# Fitting a helical minibinder to a Nudix family protein

This site asks a binder to cover exposed aromatic and methionine side chains while accommodating the charged residues and backbone polar groups among them. Much of that surface is made of loops, so both shape and hydrogen bonding need attention. The target is a MutT/nudix family protein from the TACK group, possibly a single domain of it, and the binder has 74 residues.

Target sequence: MSVLLDGGSGRYRVLVVKRVESSIDPWSGDWALPGGRMEATDPDLRATAVRETLEETGIDLRSSAEFMFELDFFSPTNAPWMHVKPFAYRLLRHVDVRLSRELSDYVWVYLDDLRESIDQSGRPEFRLAGGGRIWGMTARILLAVKERLGYR

Starting binder: DKAEQIREIVEAIMEMDAGEASMFFPELLEQFREVSAGMSKEDAEAAMDSAFEEFEDDFDPNFIKNLKKVLRAQ

Co-folded model of the target and the binder:
Amino acid sequence: MSVLLDGGSGRYRVLVVKRVESSIDPWSGDWALPGGRMEATDPDLRATAVRETLEETGIDLRSSAEFMFELDFFSPTNAPWMHVKPFAYRLLRHVDVRLSRELSDYVWVYLDDLRESIDQSGRPEFRLAGGGRIWGMTARILLAVKERLGYR
Amino acid sequence: DKAEQIREIVEAIMEMDAGEASMFFPELLEQFREVSAGMSKEDAEAAMDSAFEEFEDDFDPNFIKNLKKVLRAQ
């Protein structure tokens, strides 16, 4: 997964993307970070994150951003053998977002506007101004990014 | 035990968000197929339904409806 950050001096915003709505997709219309499965042509997981970001958003991290840091592996609560590695990049210049057909929307959200709330089952979530939410592993990753960058 | 494995797979899928699904759902779906192939259809559905009954009230009803539909088609 890529954590694409824009800004500096302690005030960053992050790019999140929305899946197209589909009556047969359990995650229809949900928000997440750019990312996907490693392919045979990817030399490592960082290369996967770069390729998926380009395919999904049109943003070429190699030419438009600098690598900041990676986080340790994250796993789904009930699937500890599944590993996600987040890679944080900072934009060096303005970019236009051009979504793939699998995505319907995007938003740049300031990290200090991501205020943790708890759902009915005690799991962390963030509510977006447009009415969407970020939950699950994406919420956990964003909490870790906020902590790494010195946010509350 | 295969029934327990089915329950564990279903529970893992239920907690995934869209980003996790893009990365892991195809693999978990394949694991679901492999374990259920070694079971009667009746036993596989019972194990799956057991996992849903325990947790489904904690999730969006449309998400659960669509996930049940996908898994039952396997």

All structures and outcomes here are computational predictions, untested by experiment. Each candidate is built on and compared with the reference, the best design up to that point.

## 1. E27→A

With E27→A, predicted binding is weaker, and the starting design remains the reference. In the binder's helix 2, E27 lies against target M82. Alanine may be too short to cover that methionine, but the candidate has no reliable docking in which to check.

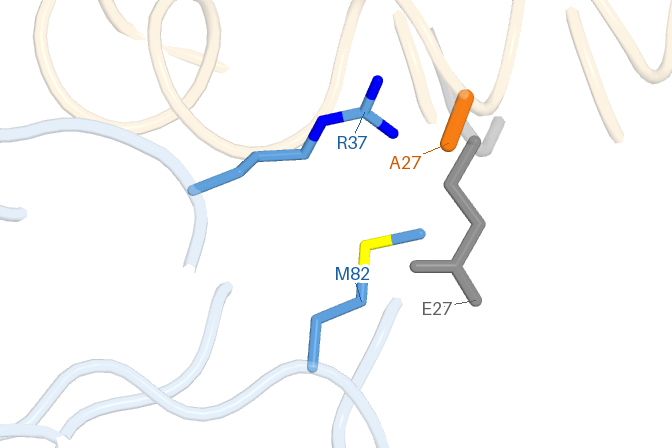
E27→A near target R37 and M82, with the old side chain gray, the new one orange and target residues blue. Each close-up shows one of several predicted models, with close polar atoms joined by dashes; the text goes by what most predictions agree on, which may be fewer bonds.

## 2. S22→T

S22→T gives stronger predicted binding and becomes the reference. Both hydroxyl side chains hydrogen-bond from helix 2 to target R19, and threonine's extra methyl may help orient that group. The contacts alone do not explain the gain, since binder E15 loses its hydrogen bond to target N78, and binder F24 its packing against target H83.

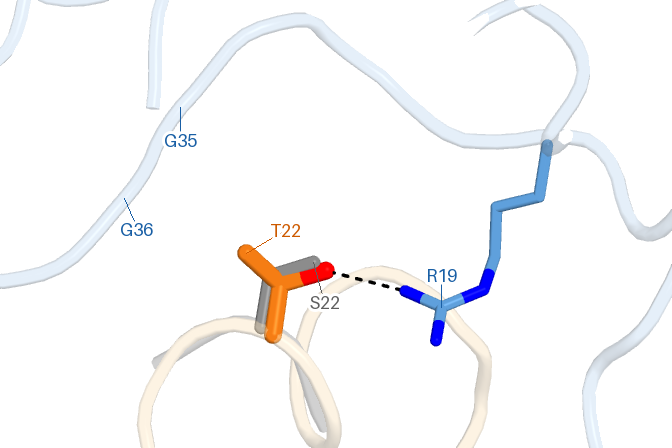
S22→T beside target R19, G35 and G36.

## 3. A18→P

Predicted binding is much weaker with A18→P, which is discarded. Early in helix 2, the alanine nestles against target R19, W27 and D30. Proline keeps those neighbors, reaches W135 and adds a backbone hydrogen bond to R19. Despite the extra contacts, its ring may crowd a spot with little spare room.

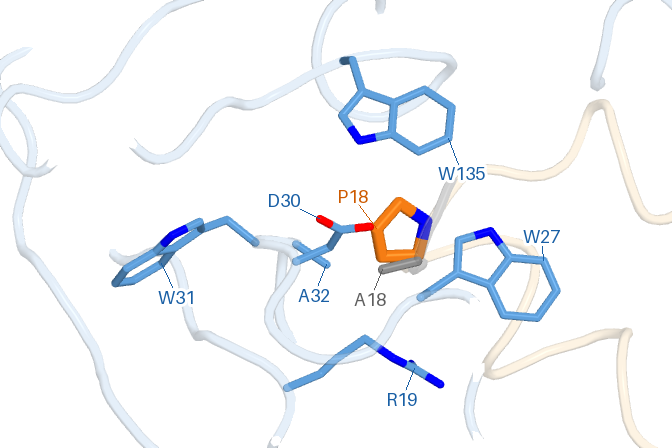
A18→P among target R19, W27, D30 and W135.

## 4. E11→R

E11→R leaves predicted binding essentially unchanged, so E11 stays. Glutamate and arginine both just graze target N78 from helix 1, suggesting that the sign of the charge matters little here.

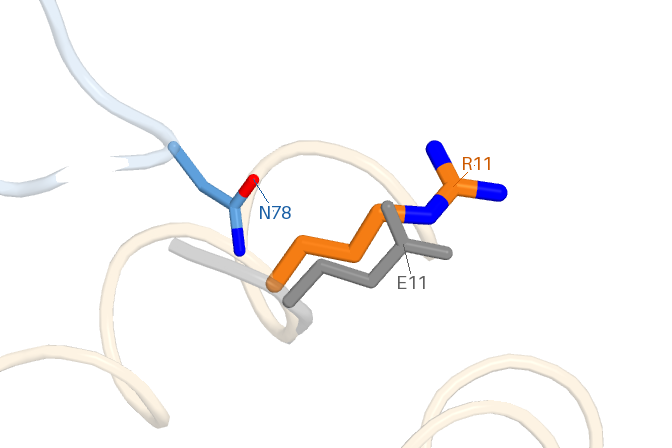
E11→R next to target N78.

## 5. A18→E

For A18→E, predicted binding is much weaker, and the reference stands. No dependable bound arrangement emerges. Glutamate would bring bulk into alanine's niche by target R19, W27 and D30, and its charge could repel D30 despite the nearby arginine.

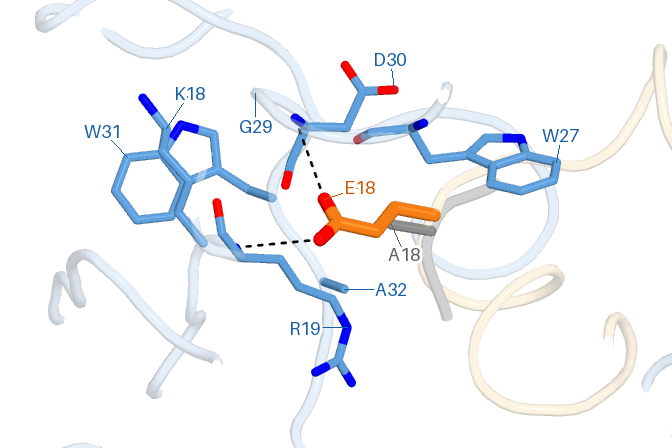
A18→E with target R19, W27 and D30.

## 6. E11→H

The E11→H candidate has much weaker predicted binding and is dropped. Its placement on the target is uncertain. Histidine favors helices less than glutamate or arginine does, which might matter, but the original glancing contact with target N78 cannot account for such a loss.

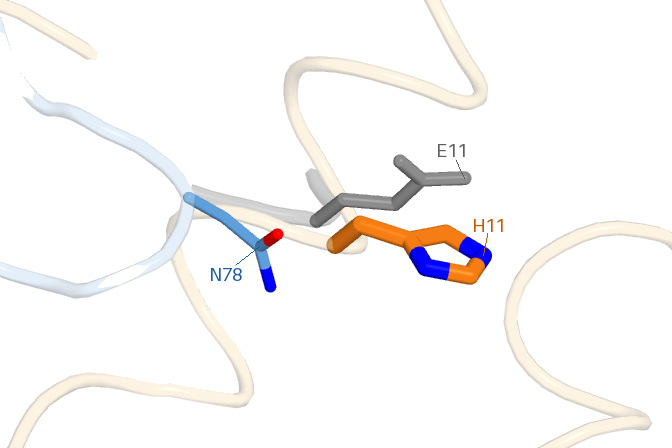
E11→H next to target N78.

## 7. A18→Q

A18→Q makes predicted binding much weaker, so alanine is kept. Glutamine meets the same target residues, R19, W27 and D30, and binder E15 regains its hydrogen bond to target N78. Because this side chain is neutral, size looks a likelier problem at position 18 than charge alone.

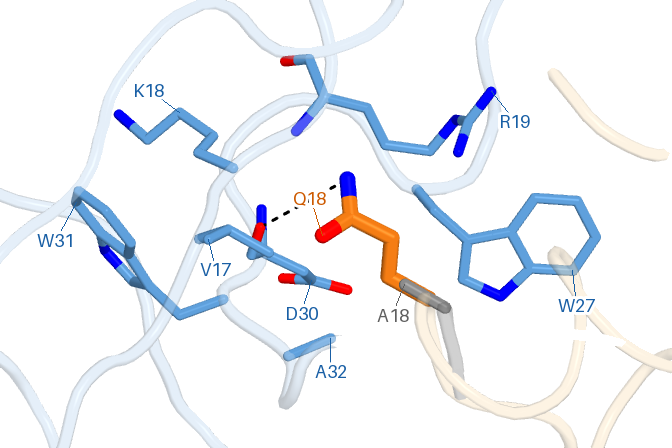
A18→Q against target R19, W27 and D30.

## 8. E11→M/A18→V/M23→R

Together, E11→M/A18→V/M23→R give weaker predicted binding, and none is retained. M11 still only brushes target N78, while V18 adds target A32 to alanine's neighbors. In helix 2, R23 preserves methionine's packing on target M1, G36 and V84, reaches G35, and hydrogen-bonds to the backbone of both glycines. The bond from binder E15 to target N78 also returns. Crowding at 18 or partial burial of arginine's charge could outweigh these additions, but this candidate cannot separate them.

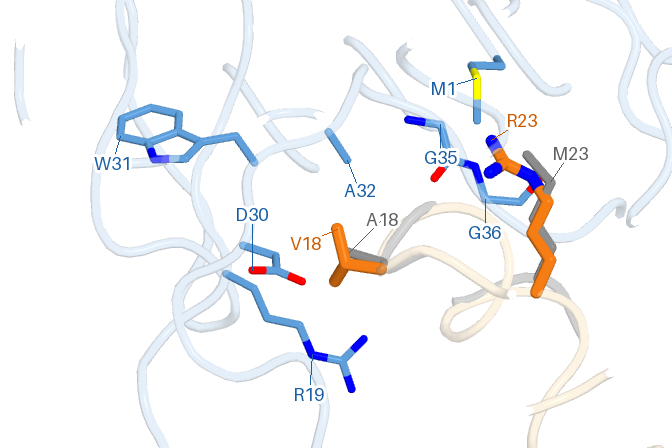
M23→R and A18→V with target M1, R19, D30, A32, G35 and G36.

## 9. A12→I

Predicted binding is stronger with A12→I, making it the new reference. From helix 1, alanine scarcely reaches target N78 and A79, whereas isoleucine packs against both and extends to W81. Covering this partly hydrophobic loop plausibly more than repays the packing that binder E15 loses with N78.

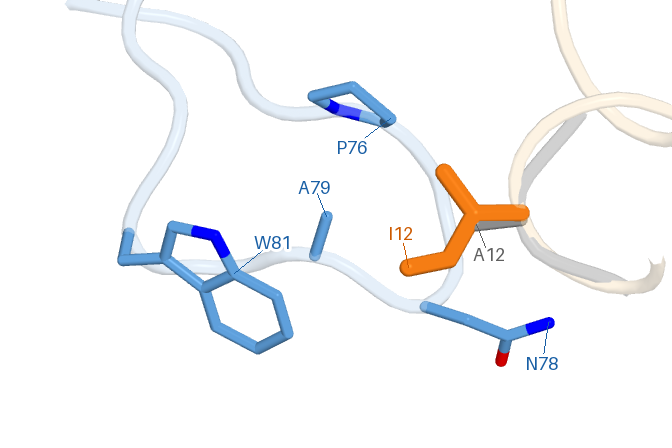
A12→I against target N78, A79 and W81.

## 10. A18→L/A21→G/F63→L

With A18→L/A21→G/F63→L, predicted binding is much weaker, and the set is rejected. All of the original residues touch target W27; A18 also meets D30, and F63, in helix 4, meets P26. The candidate cannot be placed with confidence. Added bulk at 18, a flexible glycine in helix 2 and the missing aromatic ring could each disturb the fit around the tryptophan.

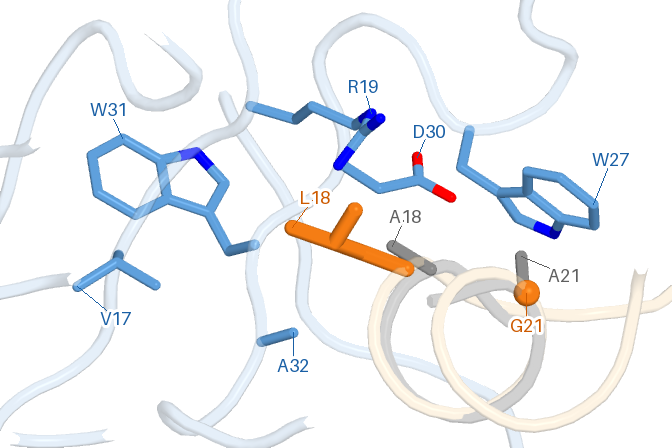
A18→L and A21→G around target R19, W27 and D30.

## 11. I12→Q/G19→V/L28→I

I12→Q/G19→V/L28→I yields much weaker predicted binding, leaving the reference in place. In the reference, I12 covers target N78, A79 and W81, while in helix 2, G19 skims target M1 and A32 and L28 rests on target M82. The candidate makes position 12 polar and puts β-branched residues into helix 2. With no trustworthy docking, the responsible change is unclear.

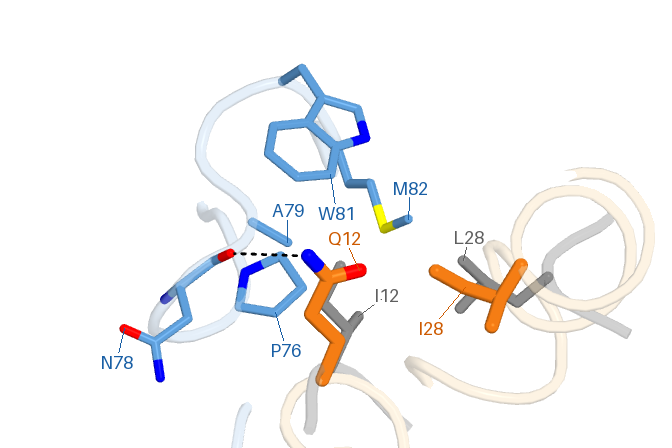
I12→Q and L28→I near target N78, A79, W81 and M82.

## 12. G19→L/E27→L/F55→Q

The combination G19→L/E27→L/F55→Q has stronger predicted binding, and all three replacements enter the reference. Where glycine hardly reached target M1 and A32, L19 packs against L33, G35 and M137. Position 27 trades a faint contact with target R37 for one with M82, and position 55, in helix 3, has no persistent target contact before or after.

Elsewhere, binder M23 leaves target M1, and binder D58 packs on target S121, hydrogen-bonding through its side chain instead of its backbone. Filling the hydrophobic space at 19 is an attractive explanation, although the three replacements share the result.

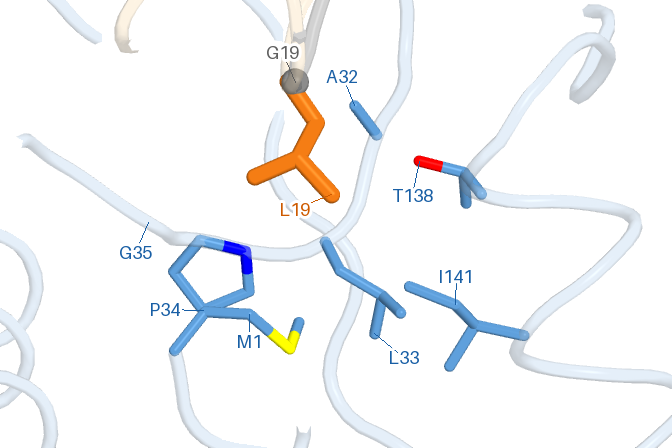
G19→L among target M1, A32, L33 and G35.

## 13. A18→V

On its own, A18→V gives weaker predicted binding and is not adopted. Alanine in this reference packs only against target W27, while valine also reaches R19, D30 and A32. Binder M23 gains target M1 and G35, but binder L19 loses target L33 and M137. The larger residue may shift helix 2 enough to unseat its neighbor.

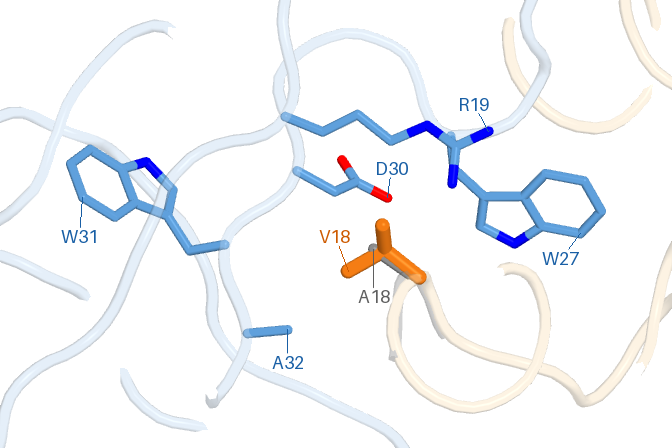
A18→V beside target R19, W27, D30 and A32.

## 14. L19→H

Predicted binding becomes much weaker with L19→H, so leucine stays. Histidine keeps target G35 but exchanges L33 and M137 for M1 and V84. Binder A18 picks up target R19, while binder D58 loses its hydrogen bond to target S121. A flat, polar ring seems a poor substitute for leucine in this hydrophobic recess.

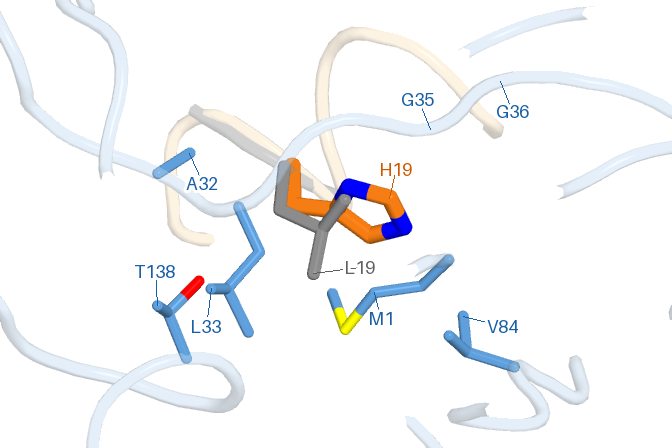
L19→H with target M1, L33, G35 and V84.

## 15. D57→E

D57→E makes no appreciable difference to predicted binding, and D57 is retained. In helix 3, aspartate lies at the edge of contact with target Q120. The glutamate forms a hydrogen bond to it through the binder backbone, but this peripheral link appears to add little.

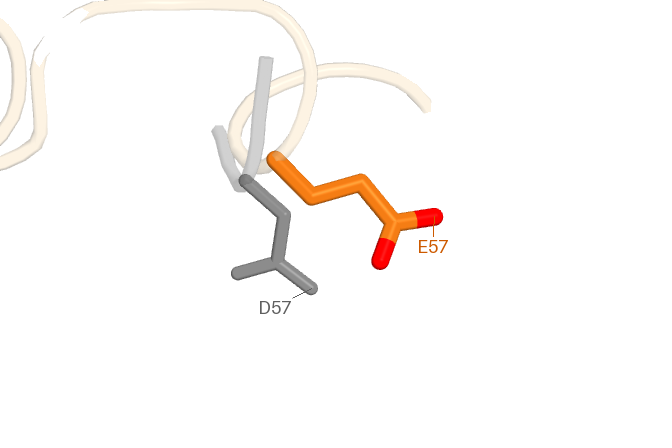
D57→E, with no target residue close enough to be drawn.

## 16. M16→K/L19→V/F59→Y

For M16→K/L19→V/F59→Y, predicted binding is much weaker, and the reference is unchanged. The binder's loop residue M16 packs on target W27 and hydrogen-bonds to it through the backbone. L19 meets target L33, G35 and M137, and F59, in another loop, lies against target R123 and W135. A new charge, a shorter side chain or an added hydroxyl could each disrupt this packing, but the candidate's position is too uncertain to tell.

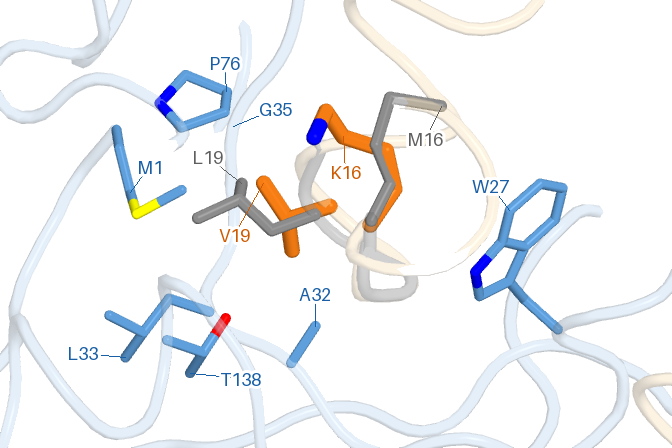
L19→V and M16→K near target W27, L33 and G35.

## The final design and what the target favors

The best design is candidate 12, carrying A12→I/G19→L/S22→T/E27→L/F55→Q. Its predicted binding is much stronger than the starting design's, and its interface is modelled with confidence.

Final binder: DKAEQIREIVEIIMEMDALEATMFFPLLLEQFREVSAGMSKEDAEAAMDSAFEEQEDDFDPNFIKNLKKVLRAQ

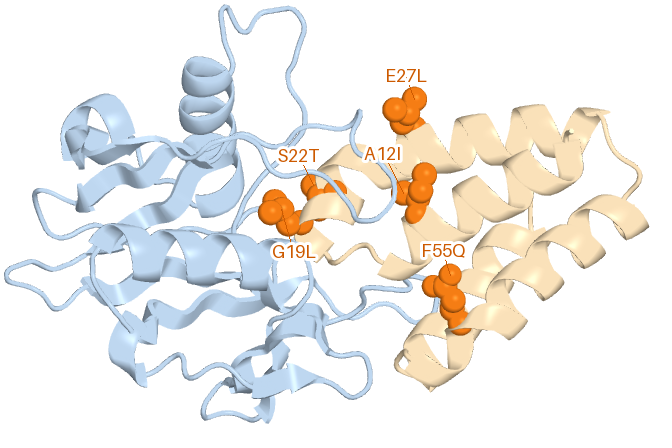
The final complex, with the target pale blue, the binder pale orange and side chains that differ from the start as orange spheres.

The modelled interface centers on target P26 and W27. Binder I13, M16, A18, A21, F25 and F63 surround the tryptophan, while F63, N66, L67 and V70 cover the proline. Binder M23, F24 and L28 span target V84 and M82. Among the polar links, binder D17 and E20 hydrogen-bond to the target's M137–T138 segment, D58 bonds to target S121, and E15 forms a salt bridge with target R123. Most of these positions were never varied alone.

The predictions favor isoleucine at binder position 12 to reach target W81, leucine at 19 against target L33 and M137, and threonine at 22 to bond with target R19. Position 18 does best as alanine, with every larger replacement giving weaker predicted binding, even when it adds contacts. The predictions also argue against histidine at 11 or 19 and alanine at 27, while arginine at 11 and glutamate at 57 are tolerated without benefit.